Fitting a minibinder to a PepSY domain-containing protein

How does a binder grip a surface where serines, threonines and glutamates surround a few hydrophobic side chains? It must cover the greasy parts without stranding polar groups or crowding like charges. That is the problem at this site on a PepSY domain-containing protein from Pontibacillus.

Target: MNMKKAGITILVLAIMVFLFEHQKPVLSTSEAVIQTVKCLNDPPGDLGIQPMNIKVESLTSEHISKTHLVEKSGLWNNITNRREWEITLHFNGKHTTVIVDAYTGECVSVYGPLS

Starting binder, 86 residues: SLEEAYDKLKDYRKNVKDLSEEEIIRIVIILSILQKMMEGGPTLDGVSDAIDYVEQAINETKNRPELVEILEELKDKFEEIKEALQ

Computed backbone of the complex, before any changes:
């Protein structure tokens, strides 16, 4: 394959990935919060954090400090439309931030005090 | 007033026992928006975002006519506040 044909093929594939990835729905804010609670109650083992026991029915307006959909920067992230939900919860004066994948809800990371 | 809307929505959550987790969280997010707006005052961007969220919530909760009525009333209040800020 010559360099011109390889360049066109790569460009066509990038366009197809861009169109496909930009059609994918993101989780709603409420779905992201639910996934955040699930992550804190049953965190991936590689995060090394202790499970919490948060009940959705006990949450109030004071418990939700921030909800923010973040777009990842960079050419490849732009083509693949990589986004994450950044959800900050407030418990007993402490703020814990959970990052979940915007499309799958997979728990990516947890920052701040876990109590 | 915003306080009346907050109290109505909080009471709705308390009184309706068969709400799903997603329905509960949707209500809690709207209550959080209201609480922040009452504490720090409305901003044009904040009110515009709140209207968009409430419109989405109305579309997602059409099976709850009393909730839709509360949310439509809330949306109208936000639109009045938005007009006043422009």
């Amino acid at each position: 394959m010559n360099m011109k044909k390889a360049g066109i093929t790569i460009l066509v594939l990038a366009i197809m990935v861009f169109l496909f990835e930009h059609q994918k729905p993101v989780l709603s804010t409420s779905e992201a919060v639910i996934q955040t609670v699930k992550c804190l109650n049953d965190p991936p083992g590689d995060l090394g954090i202790q499970p919490m026991n948060i009940k959705v029915e006990s949450l109030t307006s004071e418990h939700i400090s921030k909800t923010h959909l973040v777009e990842k920067s960079g050419l490849w992230n732009n083509i693949t439309n990589r986004r994450e939900w950044e959800i900050t919860l407030h418990f007993n004066g402490k703020h814990t931030t959970v990052i979940v994948d915007a499309y799958t809800g997979e728990c990516v990371s947890v920052y701040g005090p876990l109590s | 007033s915003l306080e009346e809307a907050y109290d109505k929505l909080k009471d709705y959550r308390k009184n309706v026992k068969d709400l799903s987790e997603e329905e509960i969280i949707r209500i809690v997010i709207i209550l959080s928006i209201l609480q922040k707006m009452m504490e720090g005052g409305p901003t044009l961007d904040g009110v515009s975002d709140a209207i968009d969220y409430v419109e989405q919530a109305i579309n997602e909760t059409k099976n709850r006519p009393e909730l839709v009525e509360i949310l439509e009333e809330l949306k109208d209040k936000f639109e009045e506040i938005k007009e006043a800020l422009q």

All structures and binding effects here are computed estimates that would need experiments to confirm them. Each step edits the parent, the best binder so far, whose second helix supplies most of the interface.

What follows from E22→Q, Q35→L and Q56→E? Binder E22 touches target I34 near the like-charged E31, binder Q35 hydrogen-bonds to target S61, and binder Q56 has no steady contact.

Prediction: affinity increases, and this becomes the parent. Q22 hydrogen-bonds to target S30, L35 lies against target S61 and E62, and E56 stays free. Relief of charge repulsion may help, though no edit is isolated.

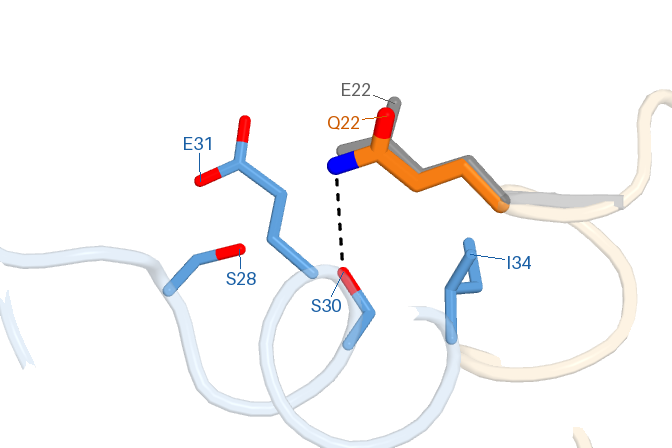
E22→Q near target S30, E31 and I34, with the old side chain gray, the new one orange and target residues blue. Each close-up shows one of several predicted models, with close polar atoms joined by dashes; the text follows the consensus of the predictions, so the two can differ.

How about I25→V, R26→D and Y53→E? Binder I25 rests on target S30, V33, I34 and V56, while R26 grazes target S30 and Y53 touches target T29.

Prediction: the effect is strongly negative, with no reliable binding arrangement. The edits add considerable negative charge facing an acidic site, but their effects cannot be separated.

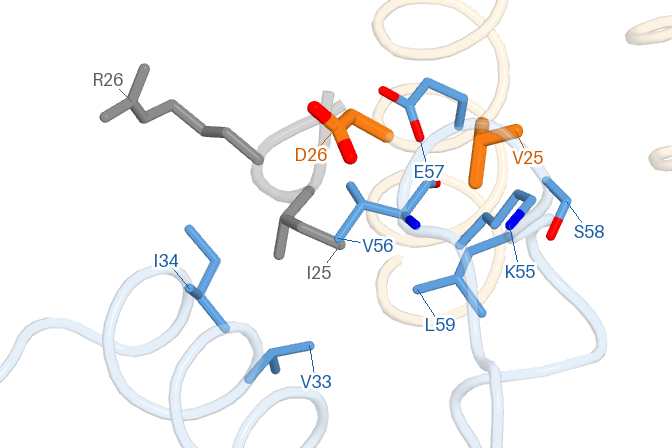
I25→V and R26→D overlaid on the parent's pose, near target V33, I34 and V56.

What do I29→L, S32→D and K36→I do? Binder I29 touches target T29 and S30, S32 meets target S61 and hydrogen-bonds to the I64 backbone, and K36 bonds to the target's S65 backbone.

Prediction: affinity decreases sharply. L29 touches target T29 and I64, but D32 hardly reaches the target, I36 loses contact, and binder Y6 loses its bond to target S61. The missing hydrogen bonds are a likely cause.

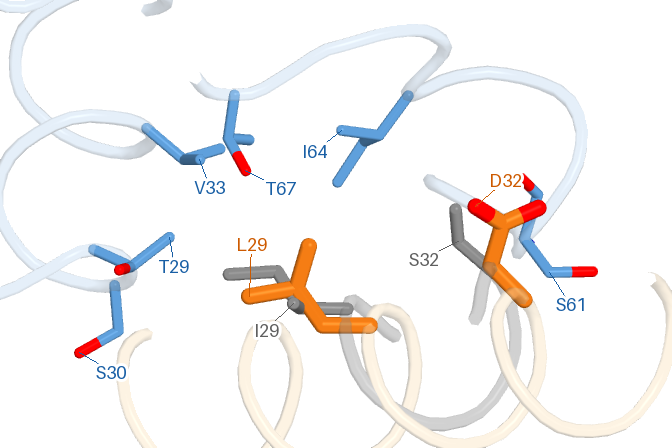
I29→L and S32→D near target T29, S61 and I64.

And I24→L, K36→Y and Y53→Q? Binder I24 lies against target V56 and E57, K36 bonds to target S65, and Y53 touches target T29.

Prediction: a large decrease in affinity. No dependable complex emerges, leaving no contacts to explain it.

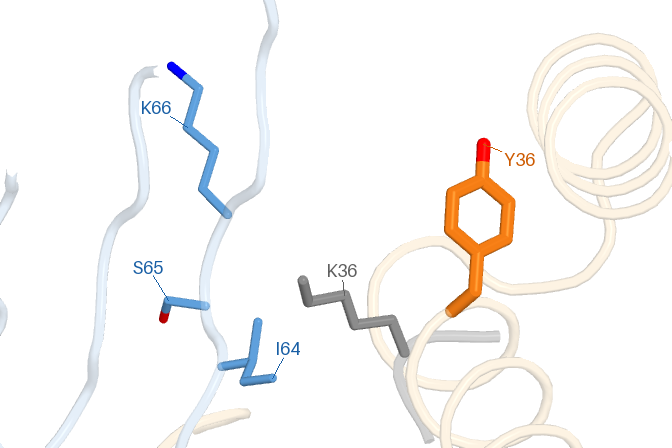
K36→Y overlaid on the parent's pose, near target I64, S65 and K66.

What happens with I24→H alone, replacing the isoleucine against target V56 and E57?

Prediction: the effect is strongly negative. H24 hydrogen-bonds to the target backbone at V56, E57 and L59, while binder R13 loses its bonds to E57 and L59. Histidine seems to displace arginine, so a new hydrogen bond need not be a net gain.

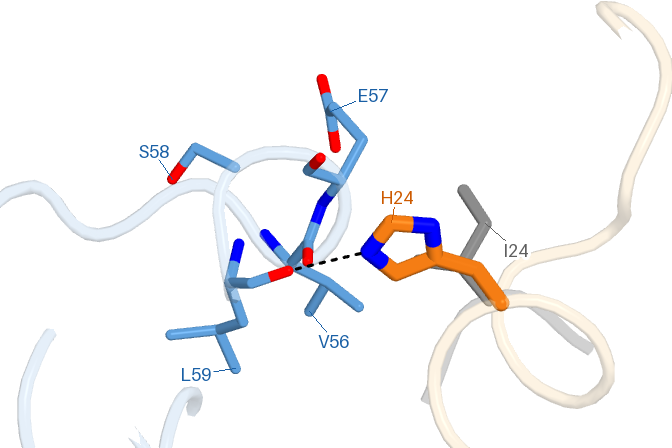
I24→H near target V56, E57 and L59.

Where do R26→D, V28→L and D49→E lead? Binder R26 skims target S30, V28 nestles against target L59, T60 and I64, and D49 has no steady contact.

Prediction: affinity falls steeply, and the binder finds no convincing placement. Leucine may be too bulky at 28, though it is not tested alone.

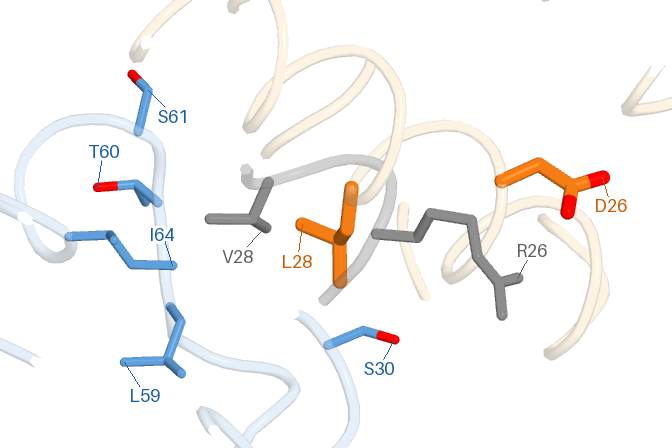
V28→L and R26→D overlaid on the parent's pose, near target S30, L59, T60 and I64.

What about I25→V by itself, where isoleucine covers target S30, V33, I34 and V56?

Prediction: the effect is positive, and V25 is carried forward. It keeps target S30, V33 and I34 but releases V56, and binder S32 loses its backbone bond to target I64. The smaller side chain may seat more easily, though these losses do not explain the gain. Valine alone evidently does not account for the second step.

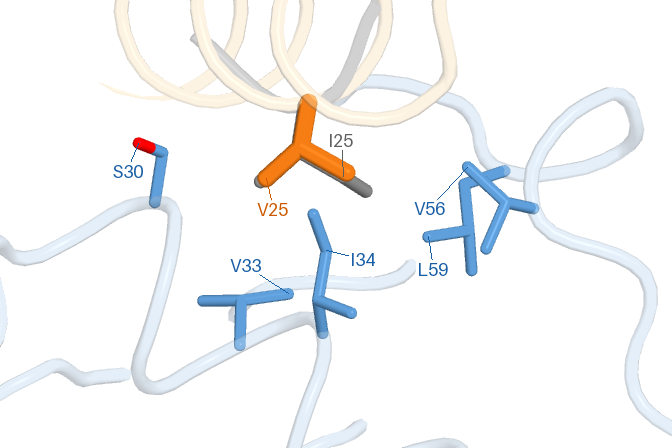
I25→V near target S30, V33, I34 and V56.

How does Q22→I fare, given that glutamine hydrogen-bonds to target S30 and touches I34?

Prediction: affinity is about unchanged, so the parent stays. I22 rests on target S30, E31 and I34, perhaps trading the hydrogen bond for packing of similar value.

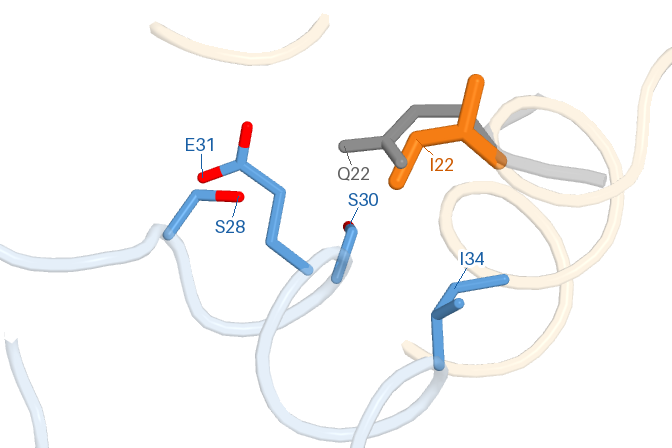
Q22→I near target S30, E31 and I34.

What comes of E21→R, I24→K and L31→A? Binder E21 touches target V56 near the like-charged E57, I24 contacts that same E57, and L31 brushes target S61.

Prediction: affinity decreases. R21 forms a salt bridge with target E57, but K24 scarcely reaches it, and A31 remains marginal. Lost packing at 24 may outweigh the charge pairing.

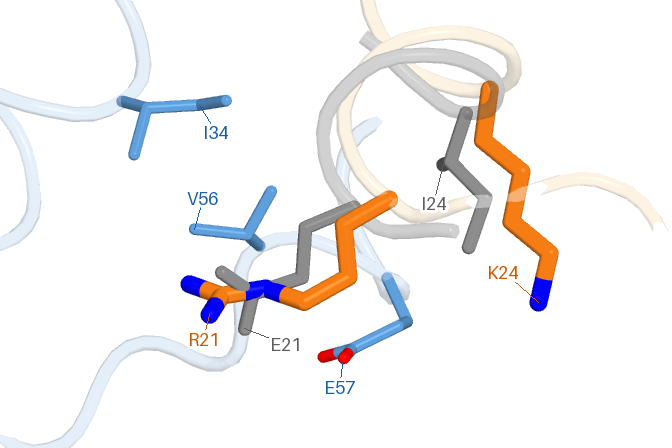
E21→R and I24→K near target V56 and E57.

What does K14→I do, at a first-helix position with no steady target contact?

Prediction: the effect is strongly negative, and no trustworthy complex forms. Contacts offer no explanation; isoleucine might disturb the binder's own structure.

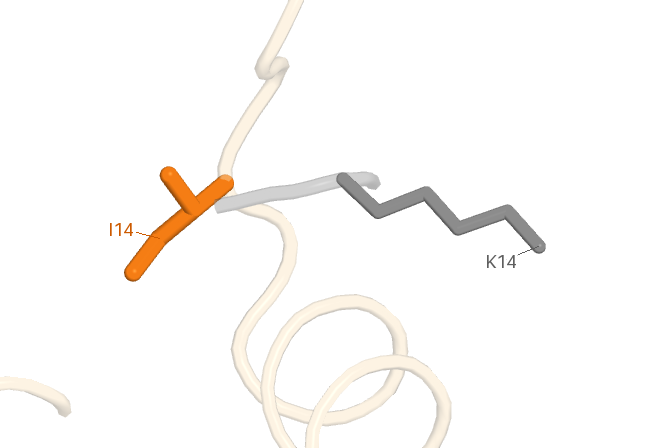
K14→I overlaid on the parent's pose, with no target residue close enough to draw.

And E66→K, in the fourth helix, also without steady target contact?

Prediction: essentially no change in affinity, and the parent stands. K66 stays clear of the target, probably too distant for its charge to matter.

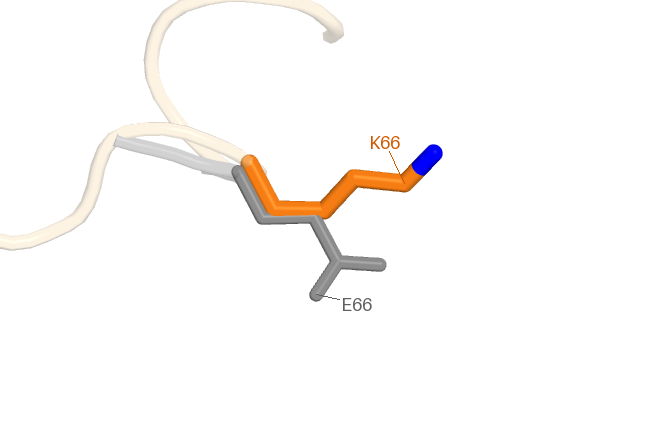
E66→K, with no target residue close enough to draw.

What results from Y6→F, E21→S and L31→I? Binder Y6 hydrogen-bonds to target S61, L31 grazes that serine, and E21 touches target V56.

Prediction: affinity decreases greatly, with no settled binding arrangement. Phenylalanine lacks tyrosine's hydrogen-bonding hydroxyl, one possible cause among these edits.

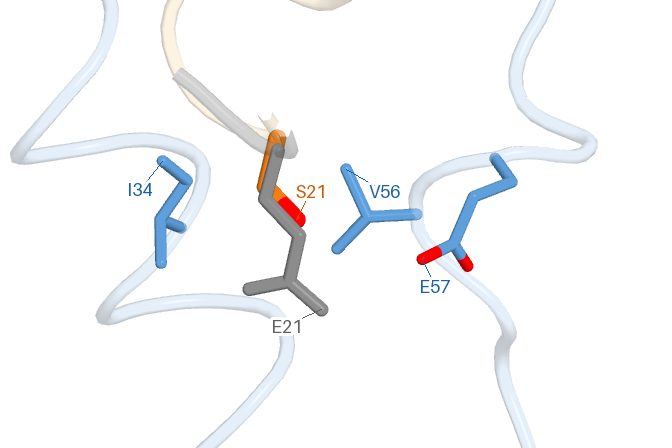
E21→S near target I34, V56 and E57.

How about L9→F, V16→H and R26→D? Binder L9 in the first helix and V16 in a loop make no steady target contact, while R26 brushes target S30.

Prediction: affinity increases, giving a new parent. F9 and H16 stay off the target, and D26 hydrogen-bonds to target S30. Binder S32 regains its bond to target I64, and binder L31 and E56 settle against target S61 and S28 respectively. Binder L35 loses its contacts, and Q22 leaves target I34. The binder seems to reseat, with credit uncertain; R26→D also appears in the second and sixth steps, so its companions probably matter.

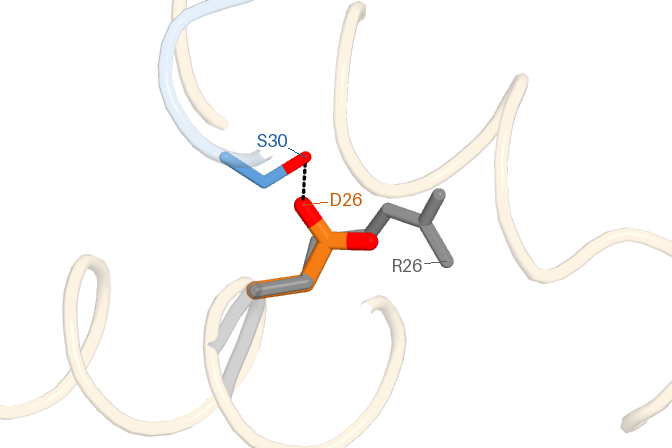
R26→D beside target S30.

What does I29→L do alone, where isoleucine touches target T29 and S30?

Prediction: the effect is roughly neutral, so I29 stays. Leucine also reaches target V33 and I64, while binder L31 slips off target S61. This tolerance points to S32→D or K36→I as the likelier trouble in the third step.

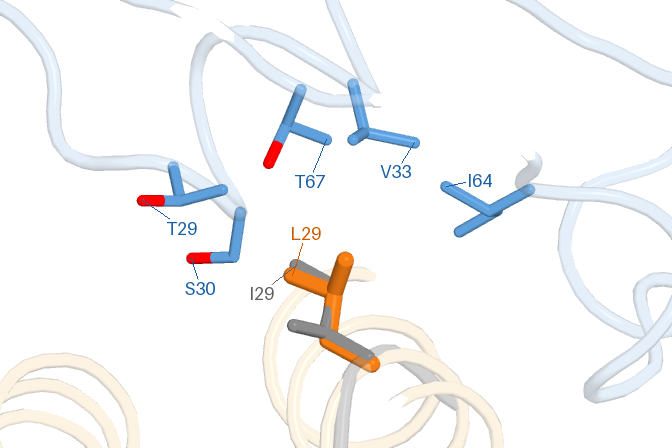
I29→L near target T29, S30, V33 and I64.

What follows from Q22→V, Y53→K and K62→Q? Binder Q22 bonds to target S30, Y53 touches target T29 and now hydrogen-bonds to T67, and loop residue K62 has no steady contact.

Prediction: affinity holds about level, and the parent is kept. V22 touches target I34, K53 retains target T29, and Q62 stays free. The bonds to target S30 from binder 22 and 26, and those to T67, disappear, so they seem dispensable here.

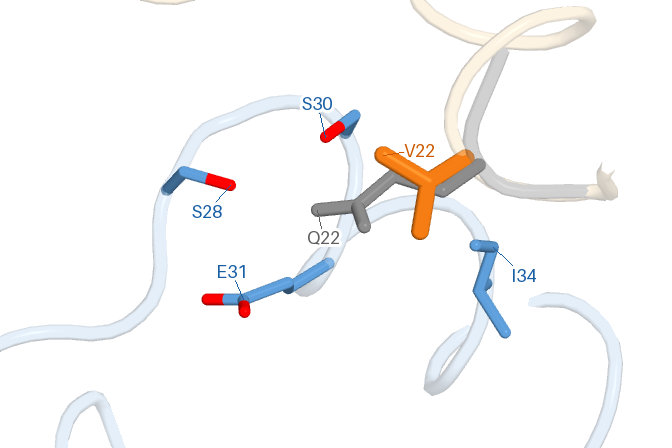
Q22→V near target S30, E31 and I34.

And I29→Q, L31→N and Y53→Q? Binder I29 covers target T29 and S30, L31 rests on target S61, and Y53 engages target T29 and T67.

Prediction: a strongly negative effect, without a credible bound position. Replacing these hydrophobic groups with amides probably costs packing.

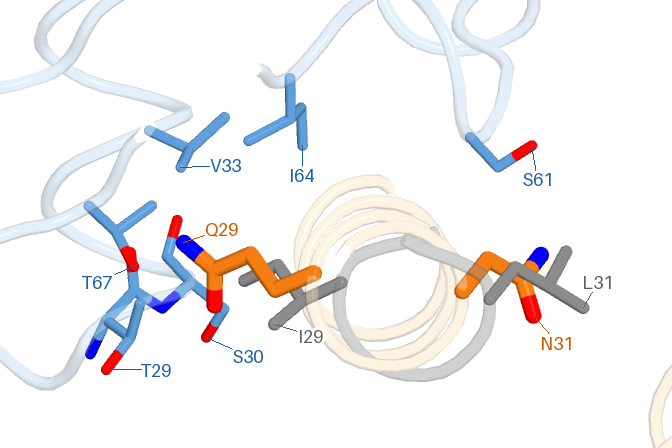
I29→Q and L31→N overlaid on the parent's pose, near target T29, S30 and S61.

Where do Q22→L, L31→F and E60→Y lead? Binder Q22 bonds to target S30, L31 touches target S61, and E60 hydrogen-bonds to target S28 and S30 near the acidic E31.

Prediction: affinity decreases markedly. L22 touches target S30, E31 and I34, but F31 hardly meets the target and Y60 loses contact. Binder Y6, S32 and E56 also lose hydrogen bonds. Since position 22 tolerates other aliphatic residues, the aromatics are likelier causes.

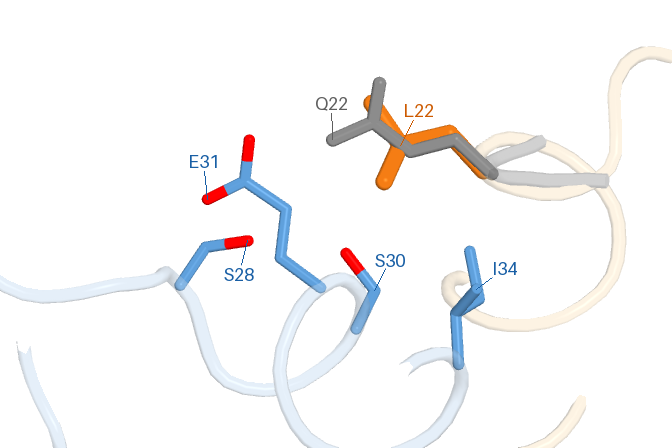
Q22→L near target S30, E31 and I34.

What happens with V28→N, where valine sits against target L59, T60 and I64?

Prediction: the effect is negative. N28 hydrogen-bonds to the target's L59 backbone and touches T60 and S61, but leaves I64, and binder Y6 loses its bond to target S61. An amide seems a poor substitute for compact hydrophobic packing.

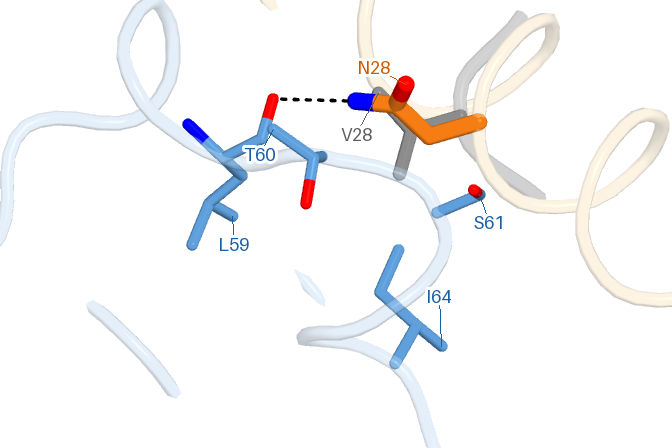
V28→N near target L59, T60, S61 and I64.

The best design, with predicted affinity far above the start, carries L9→F, V16→H, E22→Q, I25→V, R26→D, Q35→L and Q56→E.

Final binder: SLEEAYDKFKDYRKNHKDLSEQEIVDIVIILSILLKMMEGGPTLDGVSDAIDYVEEAINETKNRPELVEILEELKDKFEEIKEALQ

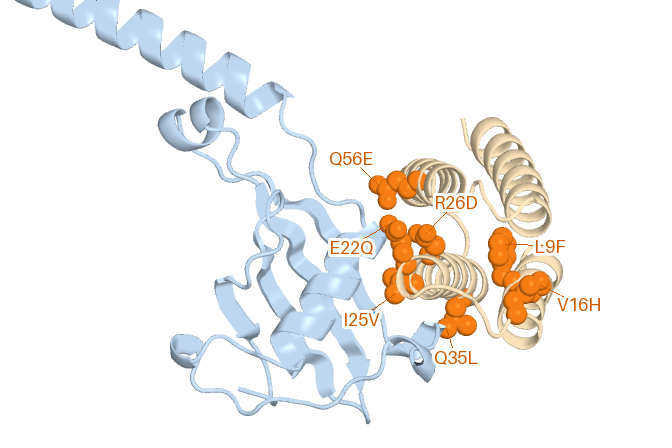
The final complex, with the target pale blue, the binder pale orange and side chains that differ from the start as orange spheres.

So what does this target want? The predictions favor aliphatic side chains along the binder's second helix: isoleucine at 24 against target V56 and E57, valine at 25 against V33 and I34, valine at 28 against L59 and I64, and isoleucine or leucine at 29 against T29. Position 22 accepts a neutral amide or a branched aliphatic.

Around that core, they favor keeping hydrogen-bonding groups, although these are not tested singly. Binder Y6 meets target S61, binder R13, S32 and K36 reach the target backbone, and binder D26, E56 and E60 engage target S28 to S30. They argue against polar replacements at binder 24 and 28, isoleucine at 14 and, less certainly, extra bulk at 28 or aromatics at 31 and 60.